An arginine on a short helix of mouse TLD domain-containing protein 2 (Tldc2) is the landmark of this target site, met by both the framework and the CDR3 loop of a nanobody binder.

Target sequence: MEDTLSGEEGEEEEEEEPAPAPAPQDPVEPQLTEASQVLGASEIKQLSLHLPPRVTGHPWSLVFCTSRDGFSLRRLYRQMEGHSGPVLLLLRDQDGQMFGAFSSSAIRLSKGFYGTGETFLFSFSPQLKVFKWTGHNSFFVKGDLDSLMMGSGSGQFGLWLDGDLYHGGSYPCATFNNEVLARREQFCIKELEAWVLS

Starting nanobody: EVQLLESGGGEVQPGGSLRLSCAASGFTFSDYEISWYRQAPGKQREWVSTIYSGGSTKYAESVKGRFTISRDNAKNTLYLQMSSLRAEDTAVYYCATDELTLSKNTVVNFQYWGQGTLVTVKP

In silico complex, binder last:
């Protein structure tokens, strides 16, 4: 007779000594090479949950900020040289509003729009809202000598920054179907930071 | 060839004033934003102030209210009027501008710096 039977189950060692599997680590939180002057830890954690998987686990490296490098779009383009992206733009305006964009690639001078549908806009008021690609057009990022634009359609832009990196604007646009990112359509920047996430 | 030449540095007592100049040549001065930077010994170079081609200005928080940037487009000269000077203002001061051009298939991005002028605020 065989055979009995329940041998396998009864012979599992009493794995009741559970060498406890190491507890799964908490979700990977982003590591910044220095502190942000725009977002605190809570906002950084919230925003990181919306980043594409390919940047998970990579530190955020600050490559530009207005207080250190100056209020100049041309200086931002200079500091972007040698980086391919992706980039996180973090803004705080003079009203204390926090908002910005994730760009699939580095911020650069361009003849036309570039980027991919990984690009999004975001705002805190105070709760995070993320405005992802609608699929209606591909107008993600355009870098001119005297302006930077993210999102467009029907003569309106999602986020627009002047060459002085002090004046900016935001309107709902077809690319992201976003709300106005600041309190008003026109805003003045208190601090802008550019982070490379690779 | 682009040239930037700073002058006007020197020694001054705390609370004193100095006026720095930056003579520019080799480009159409009125078309460019131009900035002052400074570097204290052993420290990272830091931004001080920018004046844009349209005449608007911006200042670092550490100098706001004490420093005034200006330009004279007829003389191709950038100025920095410094007042209420403090020991922490001791540094070599540089003027700088960027040339940024998008051509057919190429981005040209050059940064031009002067040689610097030393400001020493004696204790």
């Amino acid at each position: 007779m065989e055979d009995t039977l329940s041998g396998e189950e009864g012979e599992e060692e009493e794995e009741e000594e559970p060498a406890p599997a190491p507890a799964p680590q908490d979700p990977v939180e982003p590591q910044l090479t220095e502190a942000s002057q725009v977002l605190g830890a809570s906002e950084i954690k919230q925003l990181s949950l919306h980043l594409p998987p390919r940047v998970t686990g990579h530190p955020w490296s600050l490559v530009f900020c207005t207080s250190r490098d100056g209020f100049s779009l041309r200086r931002l383009y200079r500091q972007m040289e040698g980086h391919s992206g992706p980039v996180l733009l973090l803004l705080r305006d003079q009203d204390g509003q926090m908002f910005g964009a994730f760009s699939s690639s580095a911020i650069r001078l361009s003849k036309g729009f570039y980027g991919t549908g990984e690009t999004f806009l975001f705002s805190f008021s105070p709760q995070l809202k993320v405005f992802k690609w609608t699929g209606h057009n591909s107008f993600f990022v355009k870098g001119d000598l005297d302006s930077l634009m993210m999102g467009s359609g029907s003569g309106q832009f999602g986020l627009w920054l002047d060459g002085d990196l002090y004046h900016g604007g935001s309107y709902p646009c077809a690319t992201f179907n976003n709300e106005v990112l600041a309190r008003r359509e026109q805003f003045c920047i208190k601090e802008l930071e550019a982070w490379v996430l690779s | 060839e682009v040239q930037l030449l700073e002058s006007g540095g020197g020694e001054v007592q705390p609370g004193g004033s100095l006026r720095l100049s930056c003579a520019a040549s080799g480009f159409t001065f009125s078309d460019y934003e131009i900035s002052w930077y400074r570097q204290a010994p052993g420290k990272q170079r830091e931004w001080v102030s920018t004046i844009y081609s349209g005449g608007s200005t911006k200042y670092a928080e550490s100098v706001k209210g004490r420093f005034t940037i200006s330009r004279d487009n007829a003389k191709n000269t950038l100025y920095l009027q410094m007042s209420s000077l403090r020991a922490e203002d001791t540094a070599v001061y540089y003027c700088a501008t960027d040339e940024l051009t998008l051509s057919k298939n190429t981005v040209v991005n050059f940064q031009y710096w002067g040689q610097g002028t030393l400001v020493t605020v004696k204790p």

That arginine, R75, forms a salt bridge with binder D98 and a hydrogen bond with binder Y37. Residues are numbered sequentially along each chain, not by an antibody scheme. Every structure and every effect on binding here is computed, not measured. Each candidate makes its swaps in the parent, the best design so far.

## Candidate 1

What does Q111D, in CDR3, do to predicted affinity?

Result: It falls, and the parent stays. Binder Q111 only grazes target R75 and R78. An acid might seem suited to these arginines, yet the candidate cannot be placed reliably on the target. The contacts do not explain why.

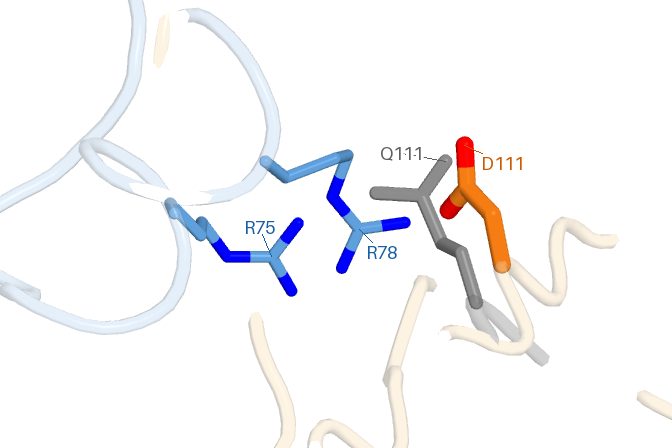
Q111D near target R75 and R78, with the old side chain gray, the new one orange and target residues blue. Each close-up shows one of several predicted models, with close polar atoms joined by dashes; the text counts only contacts that most of the models share.

## Candidate 2

How does N105I, also in CDR3, fare?

Result: It ranks lower and is dropped. Binder N105 has no lasting contact with the target, and with isoleucine the modelled complex becomes uncertain. A branched, nonpolar side chain may suit this part of the loop poorly.

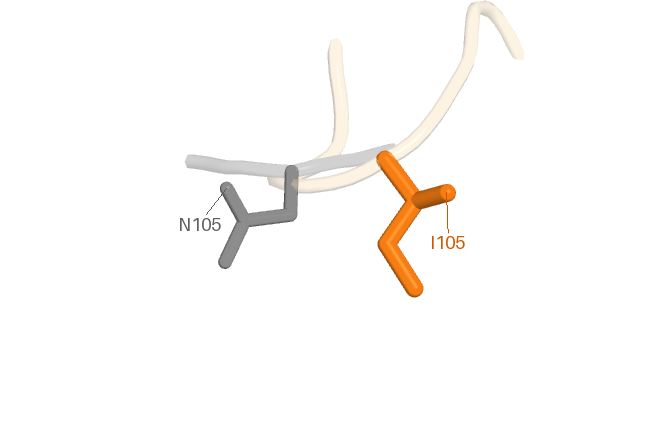
N105I, with no target residue near enough to draw.

## Candidate 3

What if the swap there is N105D?

Result: Predicted affinity rises, making this the parent. Where asparagine had no steady partner, aspartate lies against target K111 and forms a salt bridge with it. Adding a complementary charge at nearly the same size probably explains the gain.

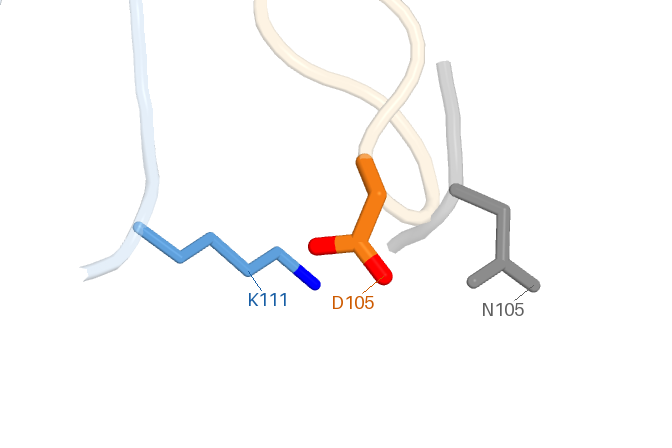
N105D beside target K111.

## Candidate 4

How do the CDR3 swaps L100Y and Q111E perform together?

Result: The candidate ranks far lower, and neither is kept. In the parent, L100 nestles against target R74, Y77, L109 and L145, while Q111 rests on target R75 and R78. The new complex is too uncertain to read, so either swap, or both, could be responsible.

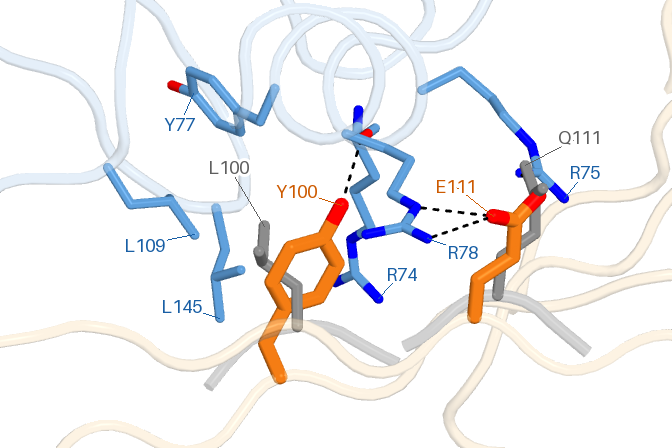
L100Y and Q111E with target R74, R75, Y77, R78, L109 and L145.

## Candidate 5

What follows from K58E in CDR2 with D105Q in CDR3?

Result: Predicted affinity falls sharply, and the parent stands. Binder K58 lay against target F71 and Y166, and binder D105 paired with target K111. No dependable arrangement emerges for the candidate. Losing that charge pair may hurt, as may reversing the charge at position 58, but the effects cannot be separated.

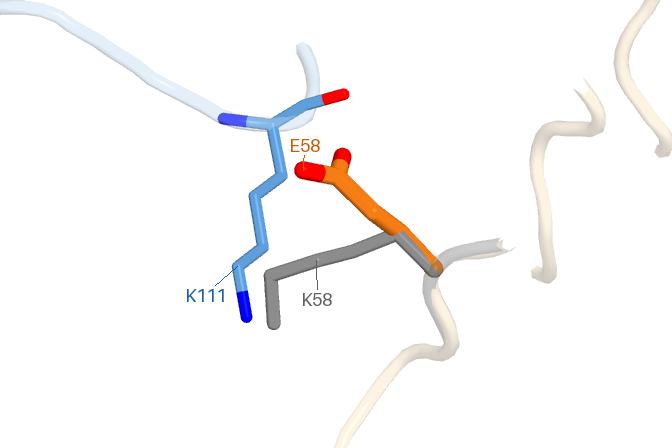
K58E, with the old binder laid onto the new pose and target K111 drawn.

## Candidate 6

What about K58N in CDR2 with V107Y in CDR3?

Result: This pair ranks far higher, and both swaps carry forward. Binder N58 only brushes target F71 and Y166, where lysine had packed. Binder V107 scarcely reached target L109, whereas the longer tyrosine lies against target E81 and hydrogen-bonds to it. Binder N109 also gains a hydrogen bond to E81, while binder D105 loses its salt bridge. The E81 contacts plausibly help, though neither swap is tested alone.

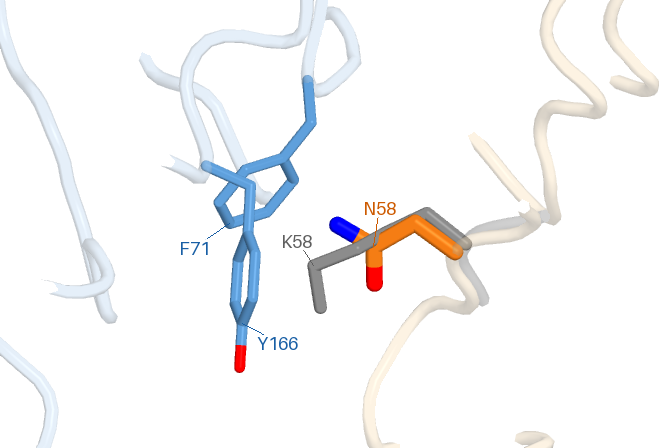
K58N beside target F71 and Y166.

## Candidate 7

Where does K104N, in CDR3, rank?

Result: About level with the parent, which is retained. Binder K104 hydrogen-bonds to target K111 through its backbone, and asparagine also bonds to K111, so one polar link appears to stand in for another.

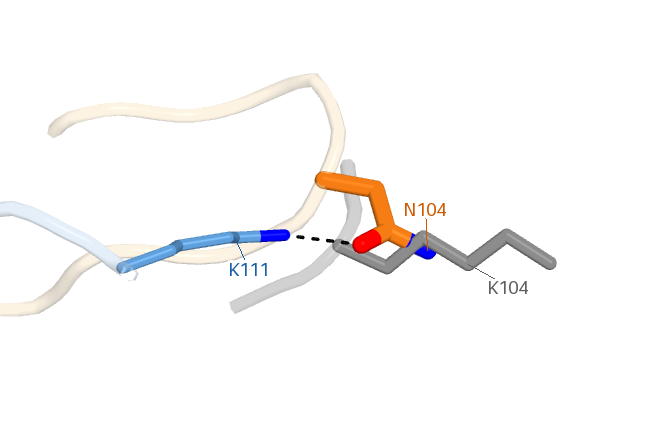
K104N beside target K111.

## Candidate 8

What happens when K104G removes that side chain altogether?

Result: Predicted affinity is essentially unchanged, and the swap is not adopted. Glycine keeps the backbone hydrogen bond to target K111, and binder D105 regains its salt bridge there. Both swaps at position 104 suggest that its side chain matters little.

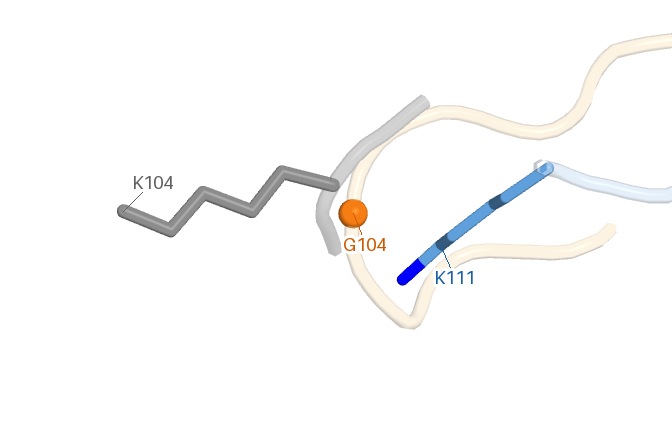
K104G beside target K111.

## Candidate 9

How does L100W, in CDR3, compare with the parent?

Result: It ranks slightly higher and takes over. Tryptophan keeps leucine's contacts with target R74, Y77, L109 and L145, extends to R78 and E81, and hydrogen-bonds to the R74 backbone. Binder Y107 now meets target L145, and binder N109 bonds to target R78. However, binder L102 lets go of target L109, S110 and K111, which may offset part of what the broader ring adds.

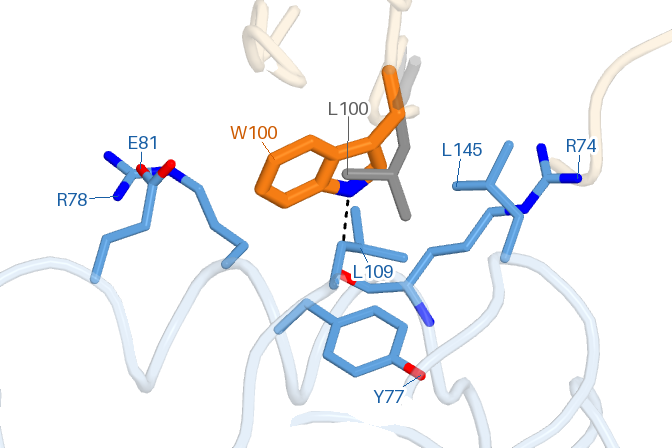
L100W among target R74, Y77, R78, E81, L109 and L145.

## Candidate 10

What is the effect of F110V, late in CDR3?

Result: The ranking hardly moves, so the parent stays. Neither phenylalanine nor the smaller valine consistently touches the target, which probably leaves little to gain or lose.

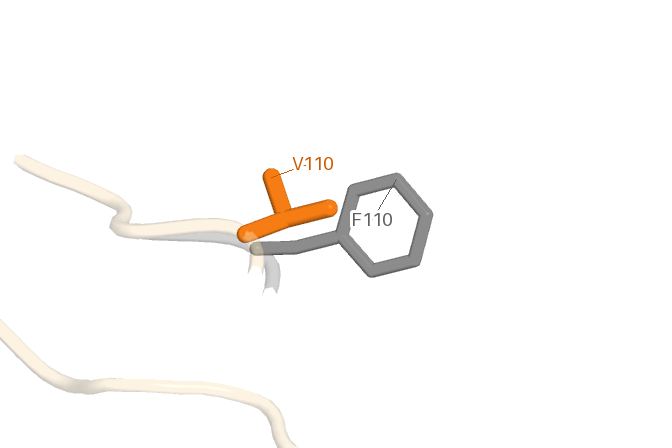
F110V, with no target residue within drawing range.

## Candidate 11

And the polar swap F110T?

Result: Predicted affinity holds about steady, and F110 remains. Threonine likewise finds no lasting partner on the target. Binder Y37 loses its hydrogen bond to target R75 at no evident cost.

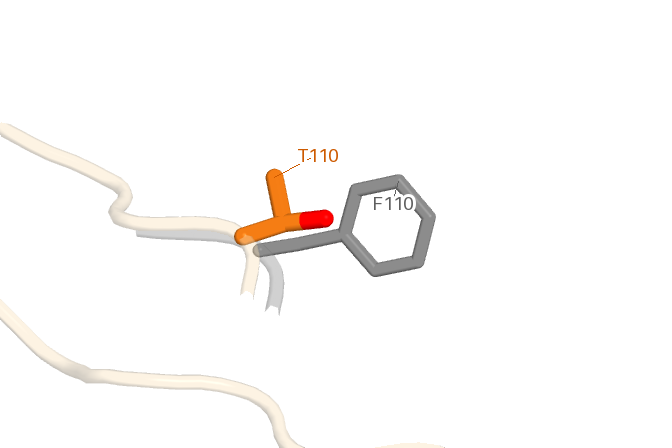
F110T, with no target residue close enough to show.

## Candidate 12

How does a candidate with Y52R in CDR2 and D98Q in CDR3 rank?

Result: Far lower, and both swaps are discarded. In the parent, Y52 hydrogen-bonds to the backbone of target F71 and leans on target D164, while D98 pairs with target R75. The candidate has no trustworthy placement. Removing an acid and adding a base may be unfavorable at this arginine-rich site, but each swap's share is unknown.

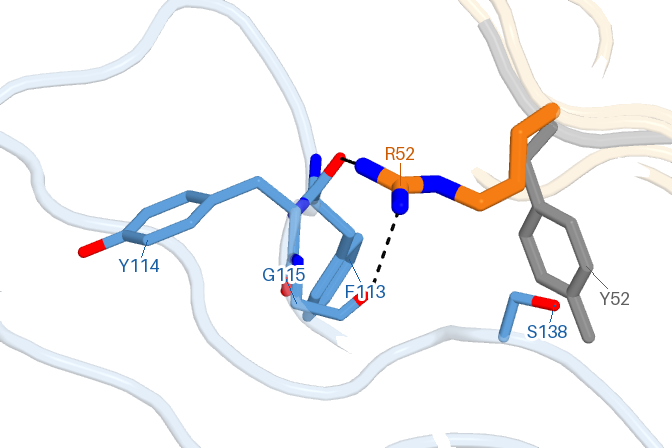
Y52R, with the old binder laid onto the new pose and target F113, Y114, G115 and S138 drawn.

## Candidate 13

What does W100E, in CDR3, bring?

Result: A large fall in predicted affinity, so W100 stays. Glutamate forms a salt bridge with target R74 but gives up tryptophan's bond to that residue's backbone and its packing against Y77, R78, E81, L109 and L145. Neighboring contacts shift too, with binder Y107 leaving target L145. A charge pair apparently cannot replace broad cover of this partly nonpolar patch.

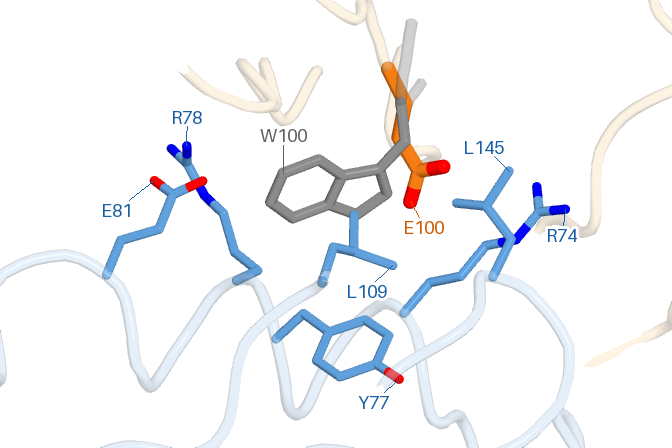
W100E among target R74, Y77, R78, E81, L109 and L145.

## Candidate 14

How does Q111S, in CDR3, fare?

Result: Predicted affinity rises slightly, and the swap is kept. Glutamine only skimmed target R75 and R78, whereas serine hydrogen-bonds to R78. Binder Y37 loses its bond to R75. Since aspartate ranked lower here in an earlier parent, a small hydroxyl group may fit better than a negative charge.

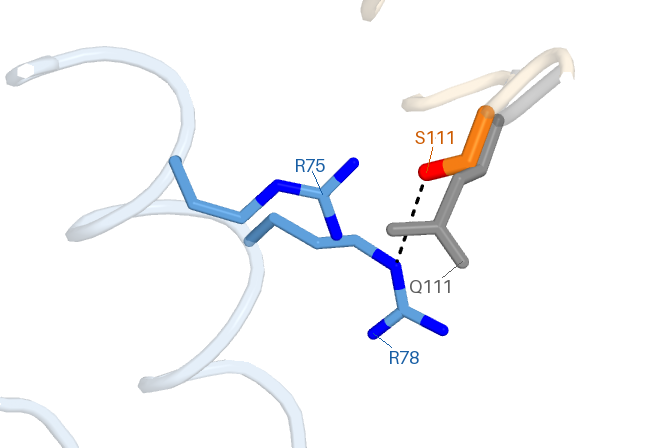
Q111S near target R75 and R78.

## What the target wants

Candidate 14 is the best overall, carrying K58N, L100W, N105D, V107Y and Q111S. It ranks far higher than the start, with a confidently predicted interface.

Final nanobody: EVQLLESGGGEVQPGGSLRLSCAASGFTFSDYEISWYRQAPGKQREWVSTIYSGGSTNYAESVKGRFTISRDNAKNTLYLQMSSLRAEDTAVYYCATDEWTLSKDTYVNFSYWGQGTLVTVKP

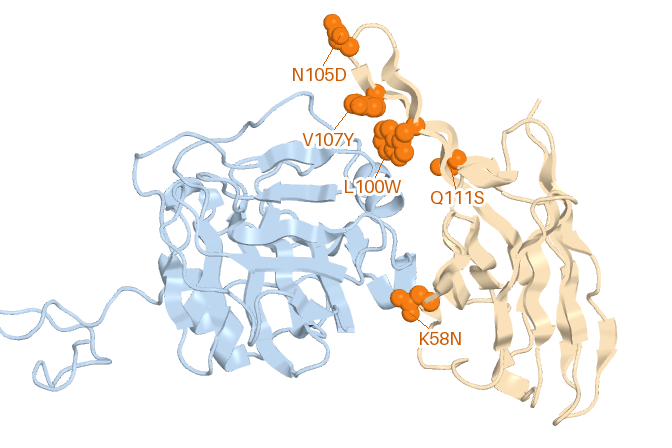
The final complex, with the target pale blue, the binder pale orange and side chains that differ from the start as orange spheres.

The predictions favor a large hydrophobic side chain at binder position 100, tryptophan slightly over leucine, covering the patch around target Y77, L109 and L145. They also favor aspartate at 105 facing target K111, serine at 111 facing target R78, and tyrosine at 107 together with asparagine at 58.

Unchanged binder residues supply the rest of the modelled interface. The acids D98 and E33 engage target R75 and S72, respectively, while the aromatics Y37, W47 and Y52 hydrogen-bond to the target backbone between R68 and F71. Binder positions 104 and 110 tolerate the swaps tried.

The predictions argue against glutamate at 100, isoleucine at 105 and aspartate at 111, and against the pairs L100Y/Q111E, K58E/D105Q and Y52R/D98Q. Even on this basic surface, a nearby arginine is not reason enough to add an acid.